# Reading the interface between a minibinder and a SiaC family protein

The target is a SiaC family regulatory phosphoprotein domain-containing protein from Bacteroidales, possibly just one domain of it.

Target sequence: MDKLFWEGTETTPQVLLDPESQKYEIKGRSFPEDPVEFYQPIFEWIDNNLPEIDHKIIMDMYIEYFNSSSNRMILLIMKKLEEHLMHGKDIHIKWNYDDEEVLGDGQMYSSLIKIPFELNEVSV

The site consists of a loop (Y65 to N67) and helical stretches from S68 to K79 and E100 to L112. It mixes nonpolar side chains, such as L75, M108 and L112, with the acidic E100, E101 and D105. The binder has 92 residues and initially meets the target mainly through helix 3.

Starting binder: SQAEIERKAKEVVAGIKVRLVQLEEGVKKNPQFDKEYQEAKKDFLEAKGEFYKGEVSLEEALENLREVMRKVYAVKQKVQKKELLDFLKNNN

Predicted starting complex, target first:
């Protein structure tokens, strides 16, 4: 099982997908120039690694801002996780928010998918 | 403090302006949200005017601007959700 990690930038979130530490994080701002190129490794990681994971997966998310193309990519990540949930994986989404806008973003995604959401208020 | 409330109000003004600009294209593509969008813009101009002209207390000005921001968030959420539903429909 592989670790996926890169640091966030002003336009792209930090990503940490690490079965060894059981940490699964996508955090920051998302408006990459090429959203498919940025997000494709995450889609591939999920399909290649989740089948071999036996522990509970909490996808820990904090998306401070995202544009329309990232909106779609984030939904596709969640739909891919939902696919694995339907095949018996134990998957939850932890959606962190520090204001009403980010809370509302999480509520929007929660209304479109079947993965259990935890809406977690944080101080930044 | 009164200075801190004024600073927060200016930040909310700037935040509303940015989001209204960002929503222009989404609302144009989804005209069913235009009435709500135009109402938020009208309320923004009124609340902003009251703030900078000193027509209400700084506390009231901040609260009025925050209420406008909530209206802008509501339009944003509707536009974003509609765009996701259209995306899912087009990609089967």
């Amino acid at each position: 099982m592989d670790k996926l990690f890169w640091e966030g930038t002003e336009t792209t979130p930090q990503v940490l997908l690490d079965p060894e530490s059981q940490k699964y994080e996508i955090k920051g701002r998302s408006f990459p120039e090429d959203p498919v190129e940025f997000y494709q490794p995450i889609f591939e990681w999920i399909d290649n690694n989740l089948p071999e994971i036996d522990h509970k997966i909490i996808m820990d998310m904090y998306i401070e801002y995202f544009n329309s193309s990232s909106n779609r990519m984030i939904l596709l990540i969640m739909k891919k996780l939902e696919e694995h949930l339907m095949h018996g994986k134990d998957i939850h989404i932890k959606w962190n928010y520090d204001d009403e806008e980010v809370l509302g973003d999480g509520q929007m995604y929660s209304s479109l998918i079947k993965i259990p959401f935890e809406l977690n208020e944080v101080s930044v | 403090s009164q200075a801190e409330i004024e600073r927060k109000a200016k930040e909310v003004v700037a935040g509303i302006k940015v989001r209204l600009v960002q929503l222009e294209e989404g609302v144009k593509k989804n005209p069913q949200f235009d009435k709500e969008y135009q109402e938020a813009k009208k309320d923004f101009l009124e609340a902003k005017g009251e703030f900078y002209k000193g027509e209400v207390s700084l506390e009231e000005a901040l609260e009025n601007l925050r209420e406008v921001m909530r209206k802008v968030y509501a339009v944003k959420q509707k536009v974003q959700k509609k765009e996701l539903l259209d995306f899912l429909k087009n990609n089967n």

Every structure and outcome here is computed, not measured. Each variant is built from the best design so far and compared with it, and all swaps are in the binder.

## 1. Positions 70 and 73

Does swapping R to Y at position 70 and Y to R at position 73 leave binding unchanged?

Result: No, predicted binding goes down. On helix 3, R70 forms a salt bridge with target E100, which Y70 only grazes. R73 gains a salt bridge to target E101 but loses the tyrosine's packing against E100. Moving the charge apparently fails to repay these losses.

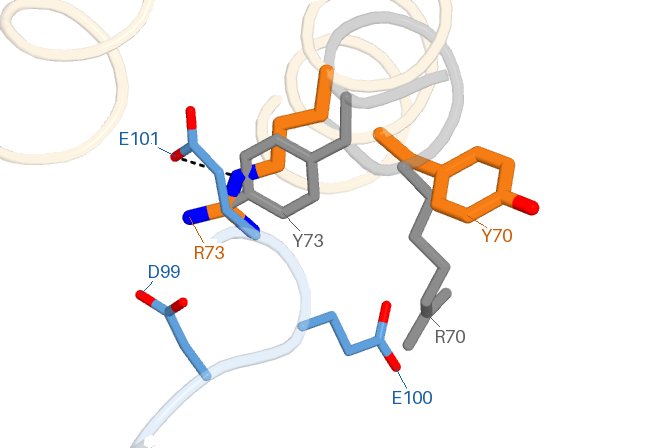
The swaps R to Y at 70 and Y to R at 73 near target D99, E100 and E101, with old side chains gray, new ones orange and target residues blue. Dashes in these pictures mark polar contacts in a single prediction; only those that persist from model to model count as bonds in the text.

## 2. Positions 44 and 73

Would you expect F to Y at position 44 and Y to V at position 73 to push affinity up or down?

Result: Up, the prediction says, and both swaps are kept. Position 44, on helix 2, has no lasting target contact with either residue. V73 packs against target E101 alone, and binder Q77 gains a hydrogen bond to that residue's backbone. A smaller side chain may let helix 3 settle better, though neither swap is tested alone.

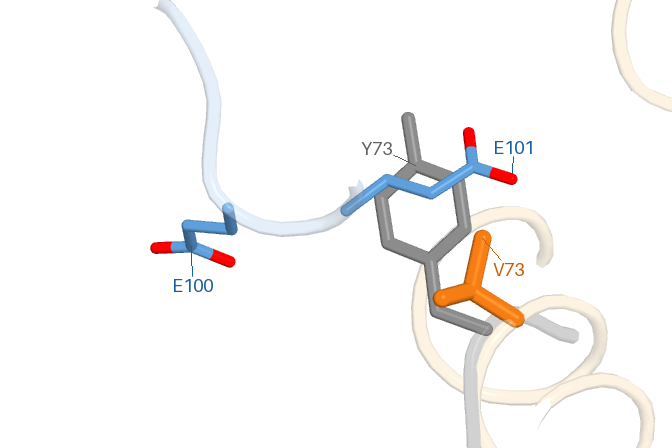
Y to V at 73, beside target E100 and E101.

## 3. Positions 83 and 85

True or false: with E to R at position 83 and L to P at position 85, the binder holds the target less well than the best design so far.

Result: True, predicted binding is far weaker, and no reliable bound arrangement emerges. Before the swaps, E83 hydrogen-bonds to target S68 and L85 rests against target L112. Proline lacks the backbone NH a helix needs, so it plausibly distorts helix 3, although the arginine may contribute.

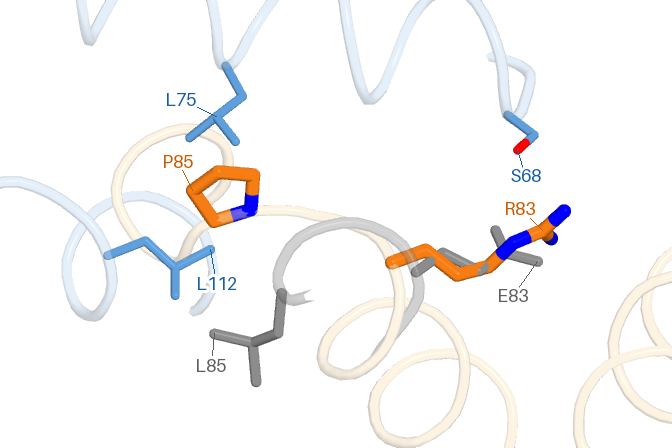
E to R at 83 and L to P at 85, laid onto the earlier design's pose near target S68, L75 and L112.

## 4. Positions 73 and 83

Could V to N at position 73 and E to N at position 83 weaken the interaction?

Result: Yes, it is predicted to weaken greatly. Polar N73 hardly reaches target E101, and N83 loses the bond to target S68. Binder Q22 and Q80 also lose contacts with target Y65, F66 and N71. New packing by binder R70 and K81 does not appear to compensate.

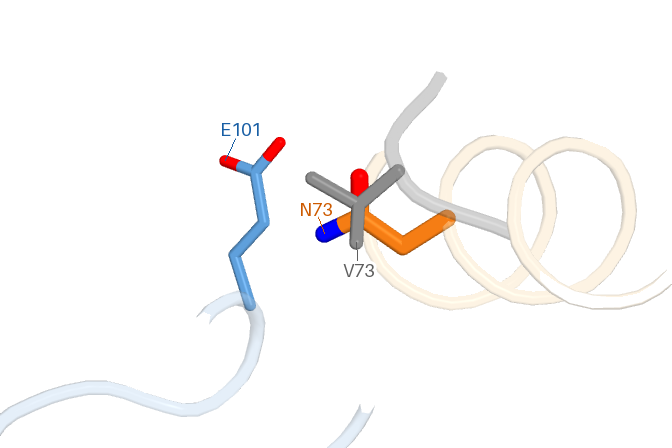
V to N at 73, beside target E101.

## 5. Positions 22 and 80

Does swapping Q to M at position 22 and Q to Y at position 80 leave binding unchanged?

Result: No, predicted binding goes up, and both swaps carry forward. On helix 1, M22 gives up a hydrogen bond to target Y65 but packs against both Y65 and N67. Y80 retains the glutamine's contacts, adds packing on target N67, S68 and N71, and hydrogen-bonds to the backbone of F66 and S68. A broad ring with a polar tip seems well suited to this loop.

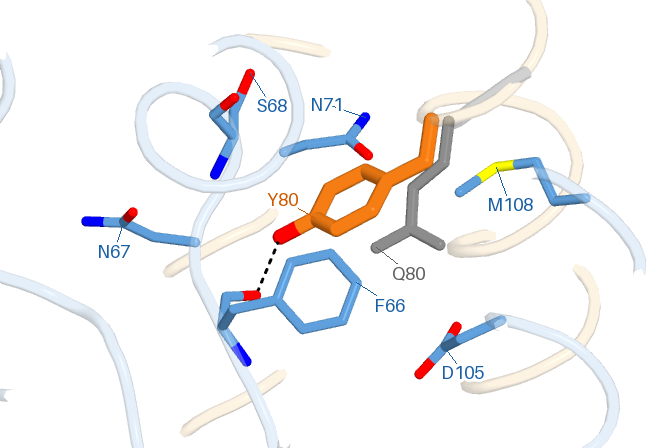
Q to Y at 80, among target F66, N67, S68, N71, D105 and M108.

## 6. Positions 73 and 80

In your view, do V to R at position 73 and Y to W at position 80 raise or lower affinity?

Result: They lower predicted affinity sharply. R73 forms salt bridges with target D99 and E101. W80 still covers the loop, but loses target M108 and the hydrogen bonds to the F66 and S68 backbone. Ring size and extra charge pairs seem poor substitutes for the tyrosine's fit.

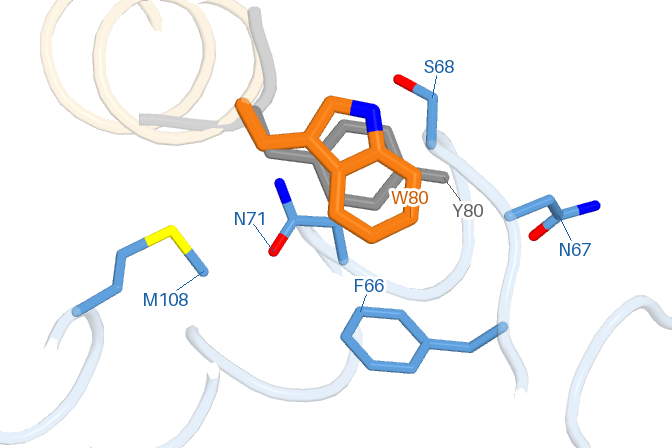
Y to W at 80, among target F66, N67, S68, N71 and M108.

## 7. Positions 73 and 77

True or false: with V to W at position 73 and Q to F at position 77, the binder no longer binds as well.

Result: False; it is predicted to bind about as well, and the best design so far stands. W73 adds packing on target E100 and a hydrogen bond to E101. F77 only brushes target G104, where the glutamine packed. Binder R19 and M22 add packing too, so gains and losses may cancel.

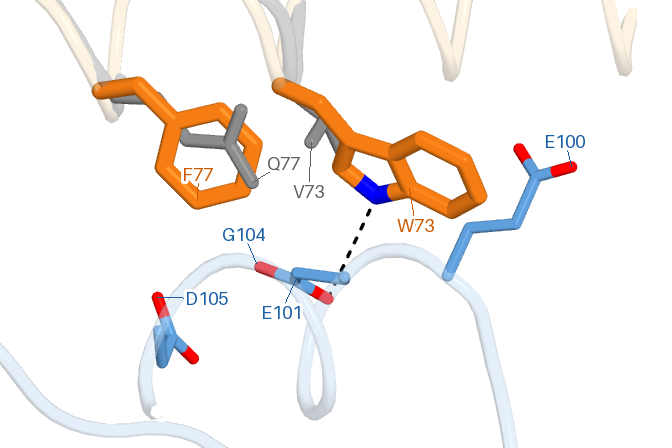
V to W at 73 and Q to F at 77, near target E100, E101, G104 and D105.

## 8. Positions 27 and 80

Might V to A at position 27 and Y to L at position 80 weaken the interaction?

Result: Yes, the prediction is weaker. Position 27, on helix 1, makes no persistent target contact either way. L80 still packs on target F66, N71 and M108, but leaves N67 and S68 and has no hydroxyl to bond with the backbone there. That is the likelier cost, though the alanine could affect the fold.

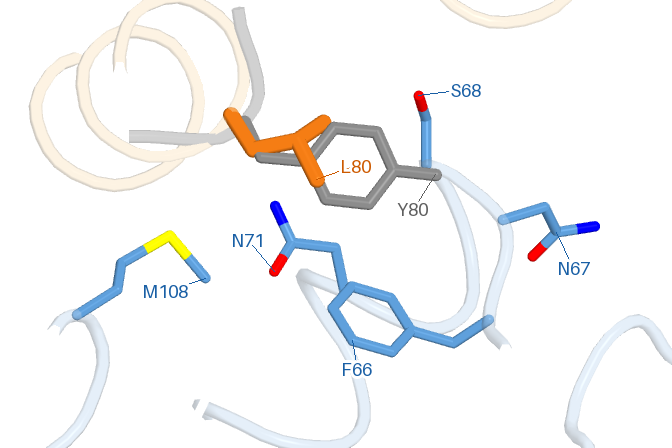
Y to L at 80, among target F66, N67, S68, N71 and M108.

## 9. Positions 19 and 84

Is binding unchanged by R to H at position 19 and L to F at position 84?

Result: No, predicted binding falls steeply, and the binder cannot be placed with confidence. R19, on helix 1, had a salt bridge to target E101 that a shorter, mostly neutral histidine is unlikely to keep. L84 sat among target N71, R72, L75, M108, Y109 and L112, a pocket that phenylalanine may overfill. Either swap could be responsible.

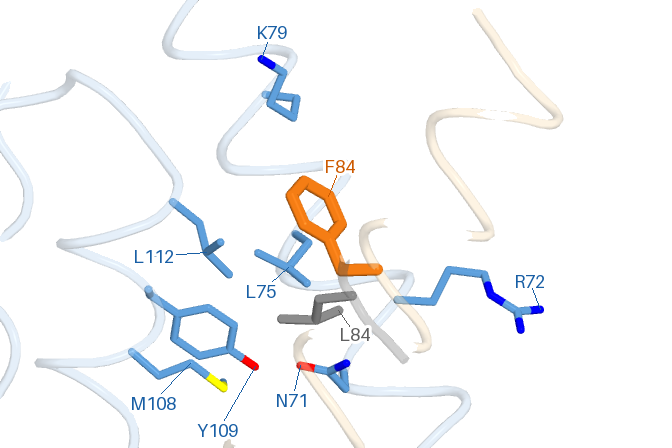
L to F at 84, among target N71, R72, L75, K79, M108, Y109 and L112.

## 10. Positions 84 and 88

Which way do you think L to Q at position 84 and L to Y at position 88 move affinity?

Result: Down, as modelled. Q84 hydrogen-bonds to target N71 but no longer packs on N71, R72 or M108. Y88 keeps target K79 and loses L75. Binder Y80 also leaves target M108, and binder K29 nears the like-charged target R72. One new hydrogen bond probably cannot offset the thinner nonpolar packing.

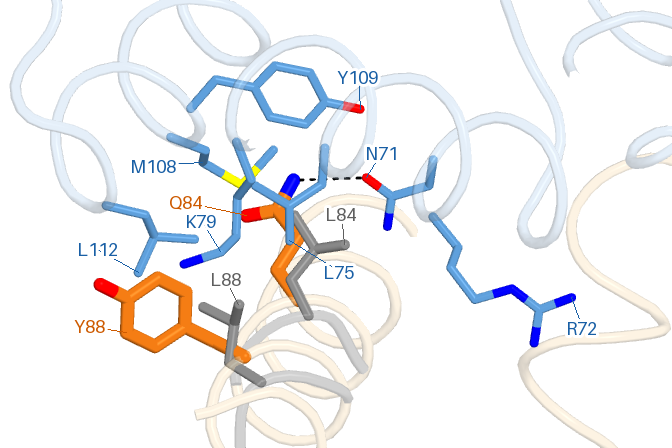
L to Q at 84 and L to Y at 88, near target N71, R72, L75, K79, M108 and L112.

## 11. Positions 80 and 83

True or false: Y to L at position 80 with E to S at position 83 binds less well than the best design so far.

Result: True, predicted binding is weaker. L80 makes none of the tyrosine's hydrogen bonds, and short S83 trades the bond to target S68 for a glancing contact with R72. Binder M22 also slips off target Y65, suggesting a looser hold on the loop.

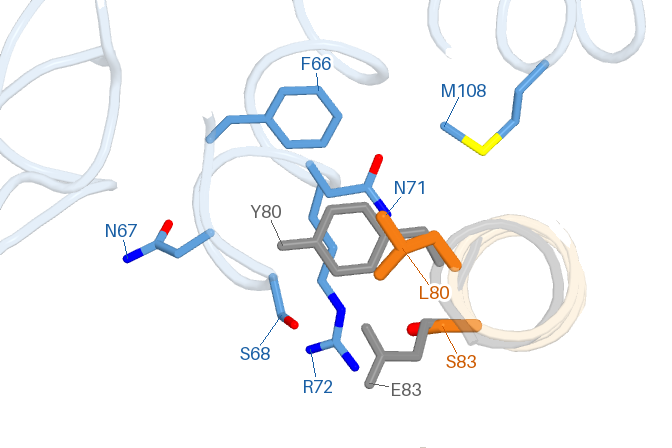
Y to L at 80 and E to S at 83, near target F66, N67, S68, N71, R72 and M108.

## 12. Positions 80 and 83

Could Y to N at position 80 and E to T at position 83 weaken the interaction?

Result: Yes, it is expected to weaken. N80 keeps contact with target N71 and M108 but loses F66, N67 and S68. T83 merely skims target S68, N71 and R72. Both new residues can hydrogen-bond, but their side chains seem too short to reach the old partners.

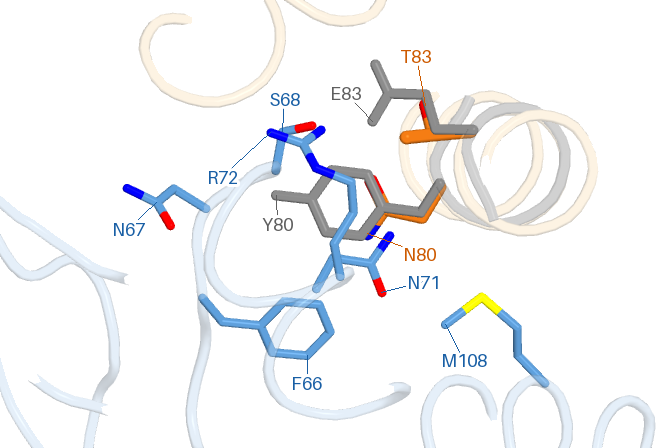
Y to N at 80 and E to T at 83, near target F66, N67, S68, N71, R72 and M108.

## 13. Positions 77 and 84

Do Q to P at position 77 and L to R at position 84 leave binding as it is?

Result: No, predicted binding drops greatly, with no dependable model of the complex. Proline may kink helix 3 where Q77 lay against target G104. Arginine would bring a charge into the largely nonpolar pocket that held L84, near target R72. Their effects cannot be separated.

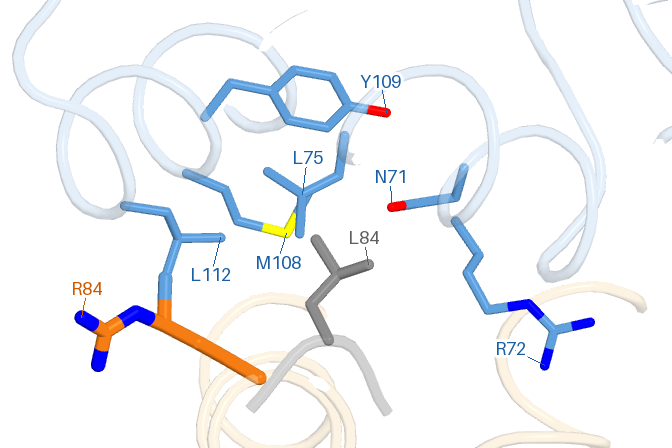
L to R at 84, among target N71, R72, L75, M108, Y109 and L112.

## 14. Positions 73 and 77

What is your guess: do V to I at position 73 and Q to H at position 77 push affinity up or down?

Result: Up, according to the prediction, and both swaps are kept. I73 packs on target E101 as valine did. Where Q77 rested only on target G104, H77 packs against E101, G104 and D105, hydrogen-bonding to the backbone of E101 and D105 and to the D105 side chain. A compact polar ring seems to suit this acidic patch, though the isoleucine may share the credit.

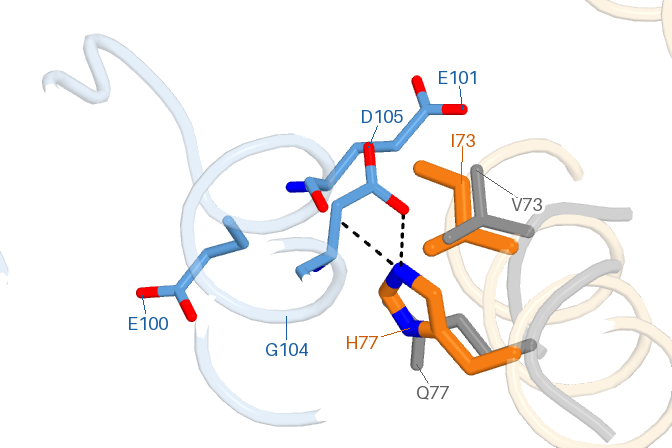
V to I at 73 and Q to H at 77, near target E100, E101, G104 and D105.

## 15. Positions 83 and 84

True or false: with E to R at position 83 and L to I at position 84, the binder no longer binds as well.

Result: True, predicted binding is much weaker. R83 preserves a hydrogen bond to target S68, while I84 loses target R72 and M108. Isoleucine's earlier branch may fit the pocket poorly, and arginine may be unwelcome near target R72, but the contacts alone do not explain so large a drop.

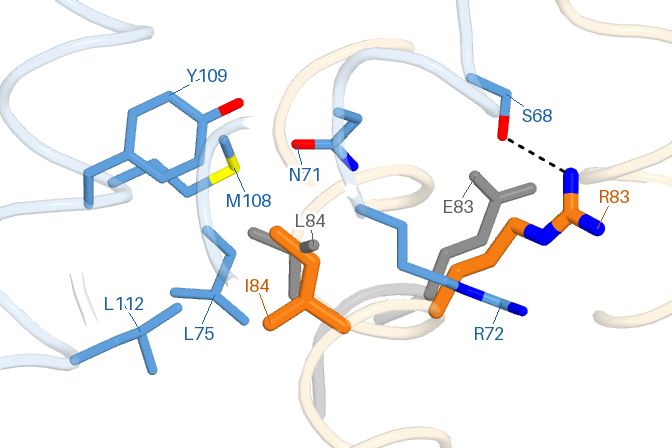
E to R at 83 and L to I at 84, near target S68, N71, R72, L75, M108 and L112.

## 16. Positions 80 and 84

Might Y to Q at position 80 and L to G at position 84 weaken the interaction?

Result: Yes, and the predicted loss is large. Q80 still packs on target F66 and M108 but forfeits the tyrosine's bonds to the target backbone. G84, with no side chain, scarcely meets target N71 and L75, and binder V18 loses target Y65. Glycine probably empties the pocket and loosens the helix.

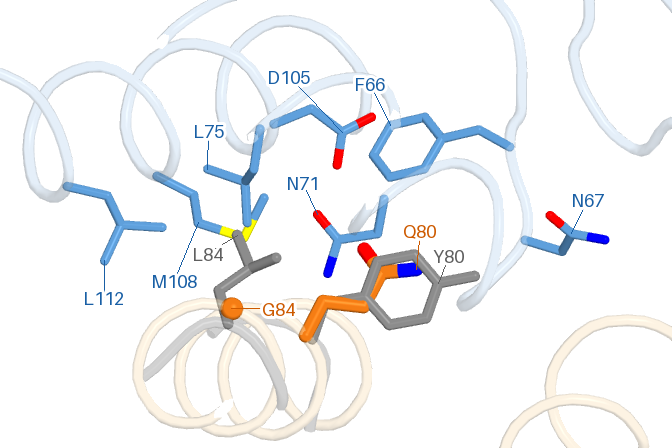
Y to Q at 80 and L to G at 84, near target F66, N67, N71, L75, M108 and L112.

## 17. Positions 19 and 76

Does swapping R to I at position 19 and K to L at position 76 leave binding unchanged?

Result: No, predicted binding goes far down, and no convincing bound structure is found. R19 packed on target Y65 and E101 and formed a salt bridge with E101, while K76 paired with target E101 and D105. Nonpolar replacements cannot balance these acids, which plausibly explains the loss.

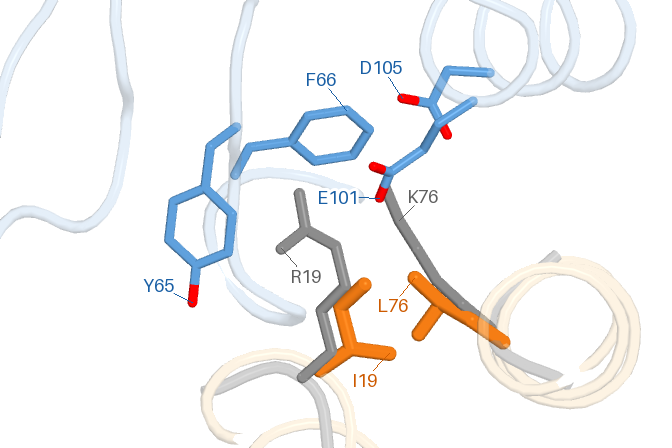
R to I at 19 and K to L at 76, laid onto the earlier design's pose near target Y65, F66, E101 and D105.

## What this target wants

The best design overall is variant 14, which has a confidently modelled interface and is predicted to bind far better than the start. It carries Q to M at position 22, F to Y at 44, Y to I at 73 (by way of V), Q to H at 77 and Q to Y at 80.

Final binder: SQAEIERKAKEVVAGIKVRLVMLEEGVKKNPQFDKEYQEAKKDYLEAKGEFYKGEVSLEEALENLREVMRKVIAVKHKVYKKELLDFLKNNN

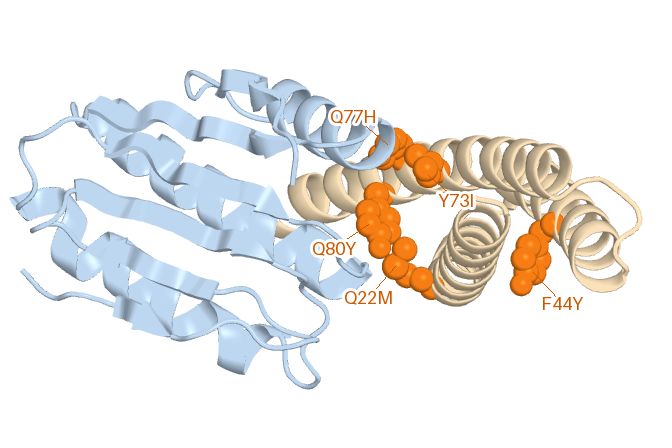
The whole final complex, with the target pale blue, the binder pale orange and side chains that differ from the start as orange spheres.

Because swaps come in pairs, preferences at single positions are inferences. At the target's nonpolar pocket, the predictions favor leucine at binder position 84, since every variant replacing it fares worse. Binder K81, L85, F87 and L88 extend that packing over target M108, L112, L76 and L75.

At the target loop and the adjoining S68, they favor tyrosine at binder position 80, offering both a ring and a hydroxyl. It is supported by binder V18 and M22 against target Y65, and by binder E83 reaching target S68.

At the acidic patch, they favor positive residues at binder positions 19 and 76, a hydrogen-bonding histidine at 77, and a compact nonpolar residue at 73, where tryptophan also appears tolerated.

The predictions argue against proline in helix 3, shorter side chains at 80 and 83, arginine at 73 or 83, and any change of shape or polarity at 84. An added salt bridge or hydrogen bond seems of little use when it comes at the cost of a close fit.